The target is a bacterial PqqD family protein.

Target sequence: MEQYPLKSKDTAHRTLGEEAVVVNFQSSFFYHLNPVGTFIWEHCDGEHTVAQIAAALTAEYQVTTQEAAQDCRQFIGELVTEGLLNWRSPRES

Starting nanobody, numbered sequentially along the chain: QVQLVESGGGLVQSGDSLRLSCTASGRIFSNFNMGWYRQAPGKRRELVADINTGGGTNYADSVKGRFTISRDNTKDTVYLQMNSLKPEDTAVYYCNAGHRFAYENYWGKGTQVTVSS

All structures and effects described here are computed predictions that have not been verified by measurement.

The first mutant changes A to M at position 102 in CDR3, where alanine packs against target Y31 and L33. Predicted affinity turns out higher, and this becomes the working design. Methionine keeps both contacts and reaches target F75, although binder E104 loosens against target Y31. The longer nonpolar chain probably fills space that alanine leaves empty.

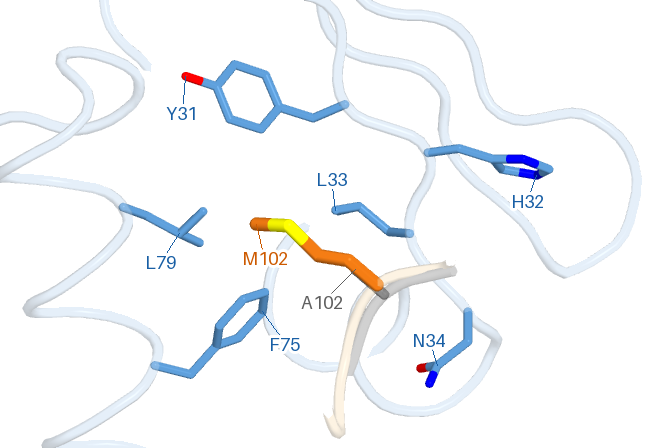
A to M at position 102 (old side chain gray, new orange), with target residues including Y31, L33 and F75 in blue. Here and below, any dashes link polar atoms that lie close in one sampled model; the text counts only contacts that most of the models share.

S to G at position 30 removes a CDR1 side chain that only grazes target Q74. Compared with the working design, predicted binding is judged equivalent, and serine stays. Glycine makes the same marginal contact, suggesting that the hydroxyl contributes little.

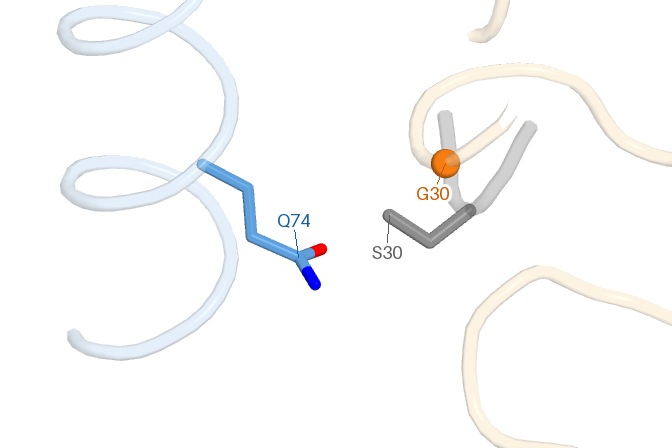
S to G at position 30, with target Q74.

E to I at position 104 replaces a CDR3 glutamate that now merely brushes target Y31. With this mutation, the binder is expected to bind about equally well, so it is not adopted. Isoleucine finds no steady partner, and binder R27 stops packing against target E82. Position 104 appears peripheral.

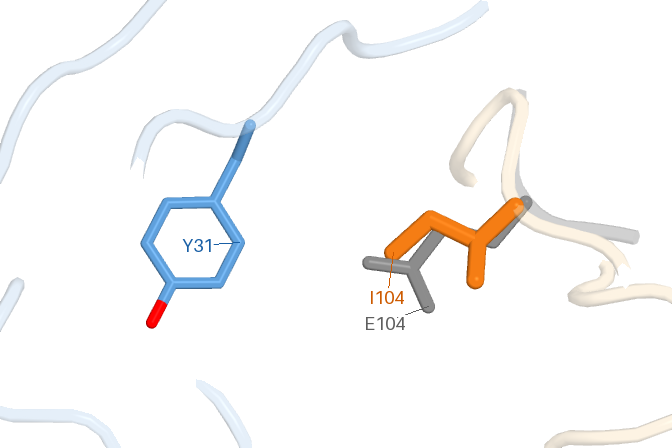
E to I at position 104, with target Y31.

Y to R at position 103 alters a CDR3 residue that hydrogen-bonds to target E19, packs against E19, H32, L33 and N34, and pairs backbones with H32. Afterward, computed affinity is about the same, and tyrosine stays. Arginine keeps the backbone pairing and forms a salt bridge with target E19, which may offset its lost packing against E19 and L33.

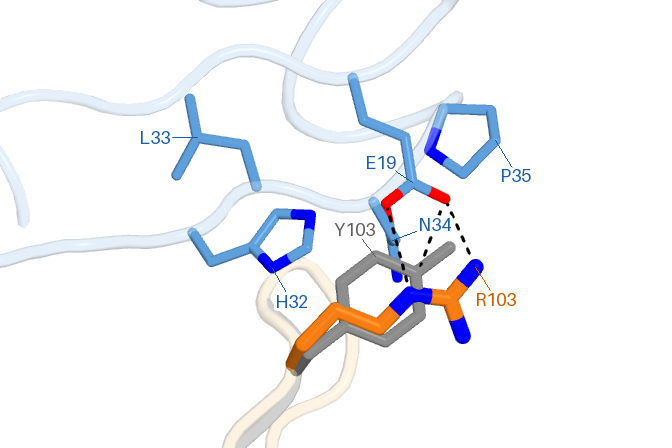
Y to R at position 103, with target E19, H32, L33 and N34.

The next mutant combines N to L at position 31 with R to K at position 100. In CDR1, N31 touches target Q74 and hydrogen-bonds to E78, while R100 has a backbone hydrogen bond to target N34 and a salt bridge with D71. The predicted effect on target engagement is an improvement, and both mutations enter the working design. Lysine preserves arginine's interactions, and leucine trades the hydrogen bond for packing against target Q74, F75 and E78. Covering this helix face may outweigh the packing lost by binder R27 and H99, but neither mutation is tested alone.

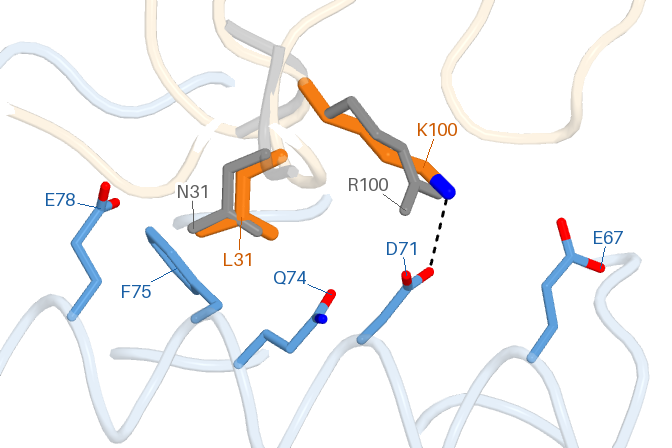
N to L at position 31 and R to K at position 100, with target D71, Q74, F75 and E78.

I to D at position 28 accompanies H to W at position 99. In CDR1, I28 rests against target E78; in CDR3, H99 packs against target F75 and hydrogen-bonds to E78. Predicted affinity turns out far lower, and the pair is discarded. The mutant cannot be placed reliably on the target, so its contacts are unknown. Aspartate might repel target E78, or tryptophan might be too bulky for histidine's space.

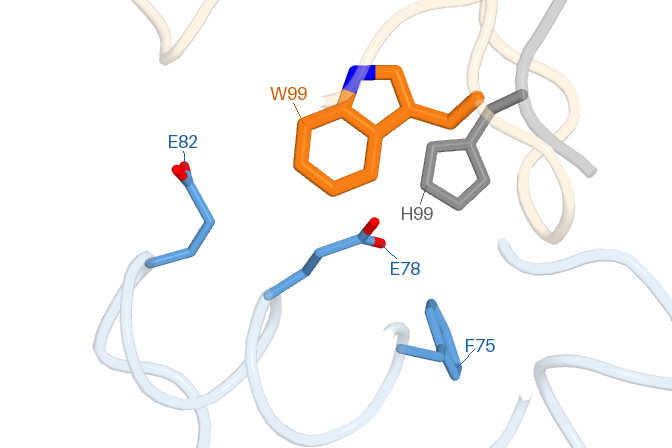
H to W at position 99, with target F75, E78 and E82.

Y to H at position 103 is paired with E to N at position 104. Tyrosine lies along target H32 to N34 and bonds to E19, while glutamate skims target Y31. Against the working design, modelled binding is judged worse, and neither is kept. Histidine retains the hydrogen bonds but loses target L33, and asparagine bonds to the backbone of target F30 and H32. Since arginine also loses L33 without a predicted penalty, the contacts do not clearly explain the decline.

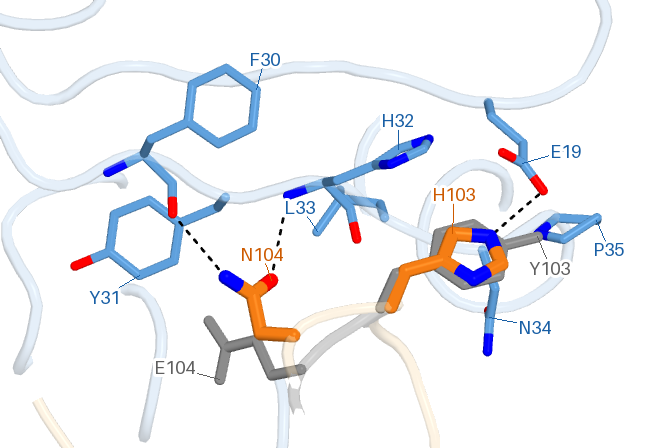
Y to H at position 103 and E to N at position 104, with target E19, F30, H32 and L33.

R to K at position 27 comes with F to I at position 101. In CDR1, R27 forms a salt bridge with target E78; in CDR3, F101 pairs backbones with target N34 and packs against V36, G37, I40, D71 and F75. If both are made, the binder is predicted to bind far worse, so the working design stands. Lysine loses the salt bridge, and isoleucine keeps the backbone pairing but packs only against target F75. Binder I28 and L31 also slip off target E78. Either the lost charge pair or the emptier pocket could be responsible.

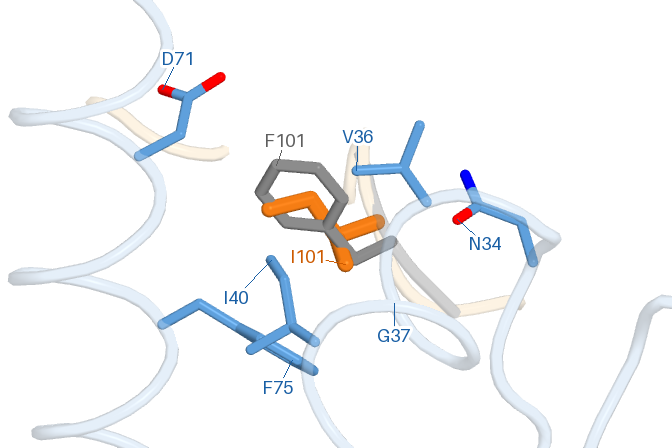
F to I at position 101, with target V36, G37, I40, D71 and F75.

I to V at position 28 shortens the side chain resting on target E78. After this mutation, expected affinity is essentially the same, and isoleucine stays. Valine still packs there and adds a backbone hydrogen bond to that glutamate, so the extra methyl group seems dispensable.

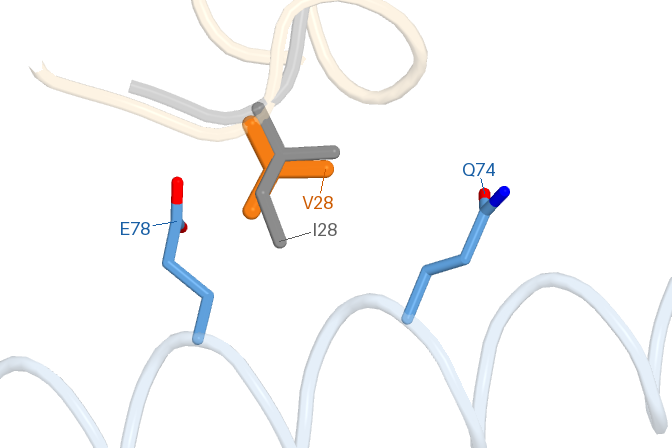
I to V at position 28, with target Q74 and E78.

I to P at position 28 joins F to Y at position 101, changing a contact with target E78 and the ring lodged between target V36, I40 and F75. Modelled target engagement improves, and both are carried forward. Proline still packs against target E78, as binder H99 now does again. Tyrosine keeps phenylalanine's contacts and adds a hydrogen bond to target D71. That bond, a stiffer CDR1 or both may account for the gain.

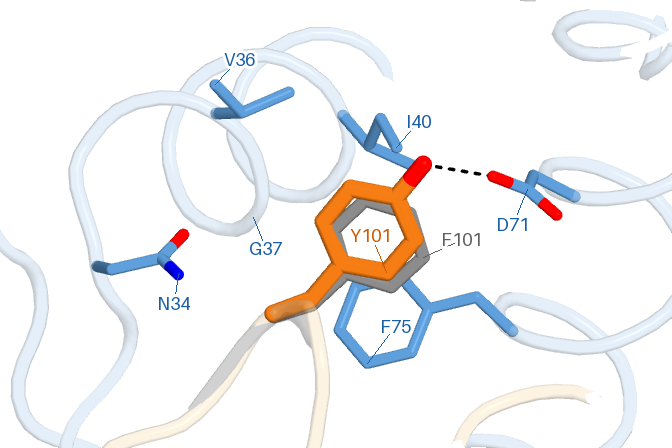
F to Y at position 101, with target V36, I40, D71 and F75.

G to S at position 54 is combined with Y to L at position 101. In CDR2, G54 has no steady target contact, whereas Y101 fills the pocket and bonds to target D71. Predicted affinity turns out about unchanged, and neither is adopted. Serine stays clear of the target. Leucine loses target I40 and D71 but keeps V36, G37, F75 and the backbone pairing, while binder K100 gains packing against D71. A ring therefore seems not to be essential here.

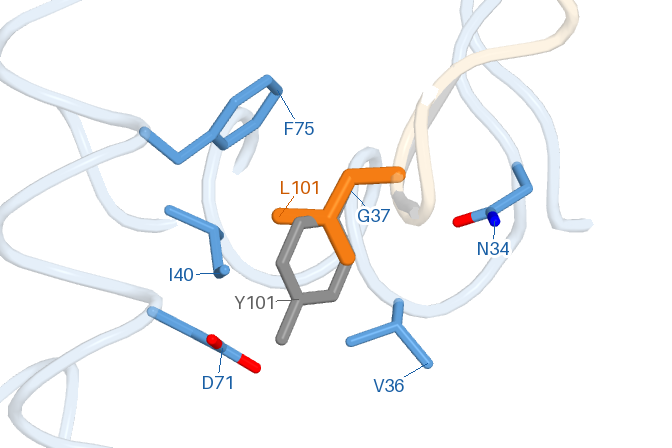
Y to L at position 101, with target V36, G37, I40, D71 and F75.

S to L at position 30 enlarges the residue grazing target Q74. Set against the working design, computed binding is judged comparable, so serine remains. Leucine only brushes target Q70 and Q74, probably too lightly to matter.

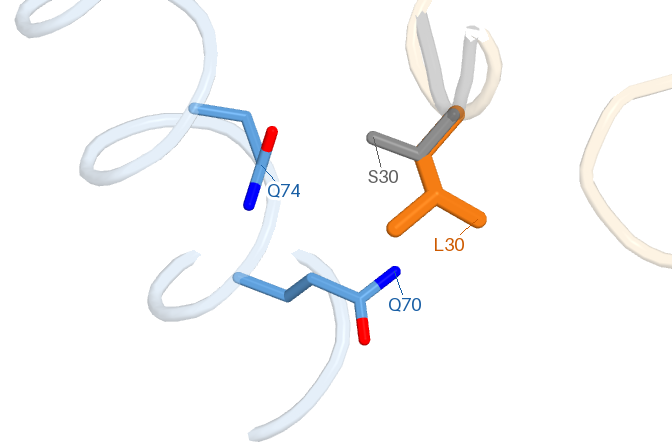
S to L at position 30, with target Q70 and Q74.

G to S at position 54 is next made alone, at a site without steady target contact. The binder is expected to bind equally well, and glycine stays. Serine makes only a glancing contact with target E67. This neutral result suggests that it was not masking a large cost of leucine at position 101.

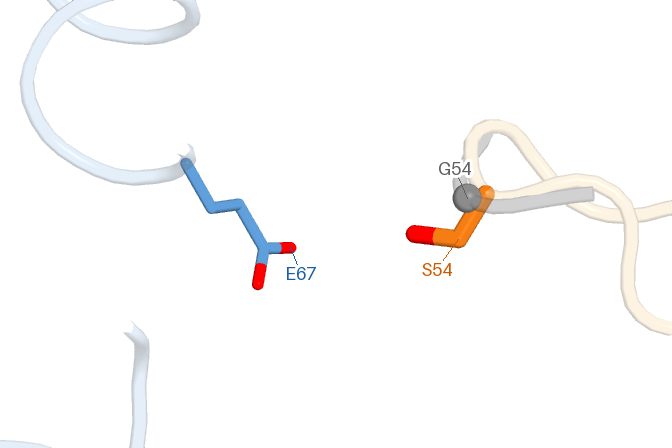
G to S at position 54, with target E67.

P to S at position 28, which lies against target E78, is paired with Y to L at position 101, in the pocket beside target D71. After both, predicted affinity is lower, and the working design stands. Leucine again loses target I40 and D71, serine scarcely reaches target E78, and binder H99 stops packing there. Because leucine was tolerated earlier, losing proline may be what tips the balance.

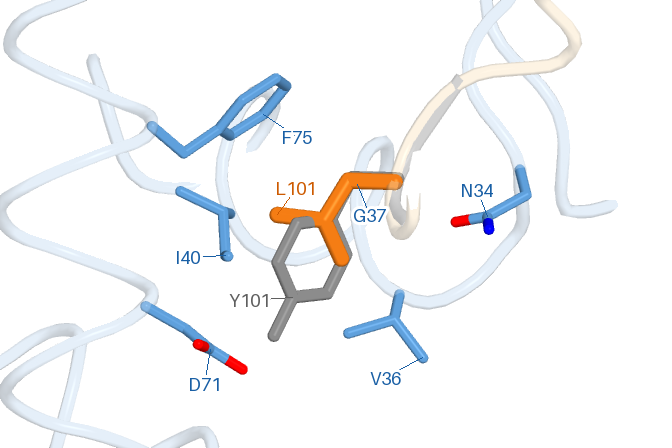
Y to L at position 101, with target N34, V36, I40, D71 and F75.

N to Y at position 33, a CDR1 site with no steady target contact, accompanies Y to L at position 101, which removes the ring bonded to target D71. The computed effect is reduced engagement, and both are dropped. Y33 finds no partner and leucine packs as before, but binder P28 and H99 lose their packing against target E78. The bulkier residue at position 33 may disturb the loops indirectly.

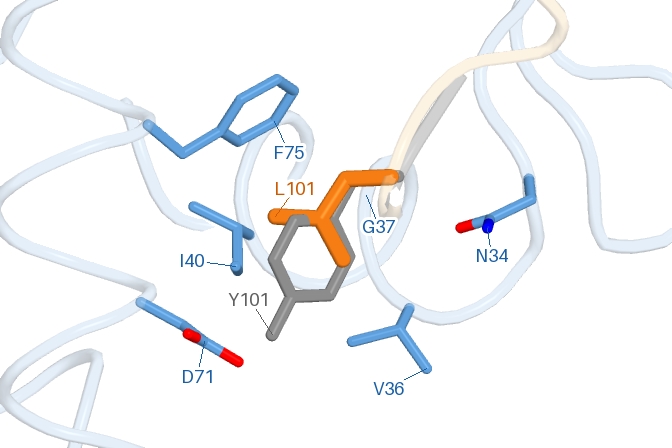
Y to L at position 101, with target V36, G37, I40 and F75.

L to R at position 31 comes with F to L at position 32. In CDR1, L31 covers target Q74, F75 and E78, while F32 lightly touches E78. Predicted affinity turns out far lower, and neither is retained. Neither new residue holds a steady contact, and the pose shifts: binder R27 loses its salt bridge, while binder F29 moves onto target E78 and E82. Arginine may suit the nonpolar contact poorly, or F32 may be needed to shape the loop.

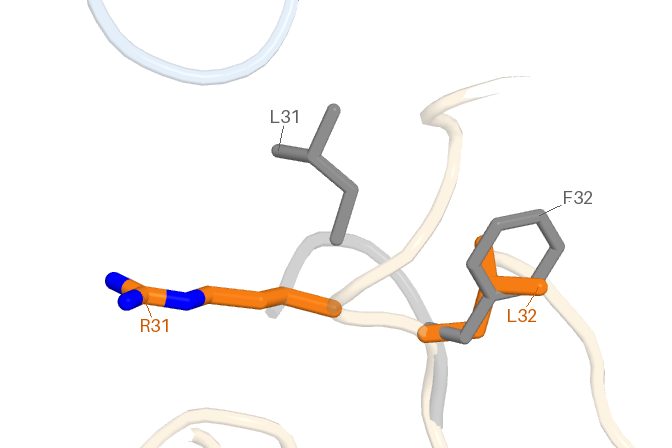
L to R at position 31 and F to L at position 32, with the old binder overlaid on the new pose and no target residue near enough to draw.

The best design carries P28, L31, K100, Y101 and M102. It has a confidently modelled interface and is predicted to bind far better than the starting nanobody.

Final sequence: QVQLVESGGGLVQSGDSLRLSCTASGRPFSLFNMGWYRQAPGKRRELVADINTGGGTNYADSVKGRFTISRDNTKDTVYLQMNSLKPEDTAVYYCNAGHKYMYENYWGKGTQVTVSS

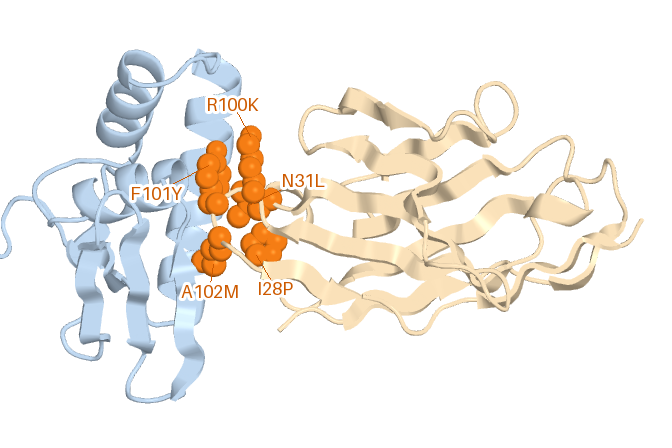
The final complex, with the target pale blue, the binder pale orange and side chains that differ from the start as orange spheres.

For this target, the predictions favor a CDR3 that pairs its backbone with target H32 and N34 and places nonpolar side chains around target F75. Methionine at binder position 102 spans target Y31, L33 and F75, and is the only gain traced to a single mutation. Position 101 suits tyrosine, which fills the pocket and bonds to target D71, though leucine can be tolerated. Position 31 suits leucine, and position 28 a compact nonpolar residue such as proline.

The surrounding target acids favor positive or hydrogen-bonding partners: binder R27 and H99 for target E78, binder K100 for target E67 and D71, and tyrosine or arginine at position 103 for target E19. Binder positions 30, 54 and 104 offer little with the residues tried. The predictions disfavor changes that loosen the binder's hold around target E78, and combinations that include an acid at 28, bulk at 33 or 99, arginine at 31 or isoleucine at 101, although none of these is tested in isolation.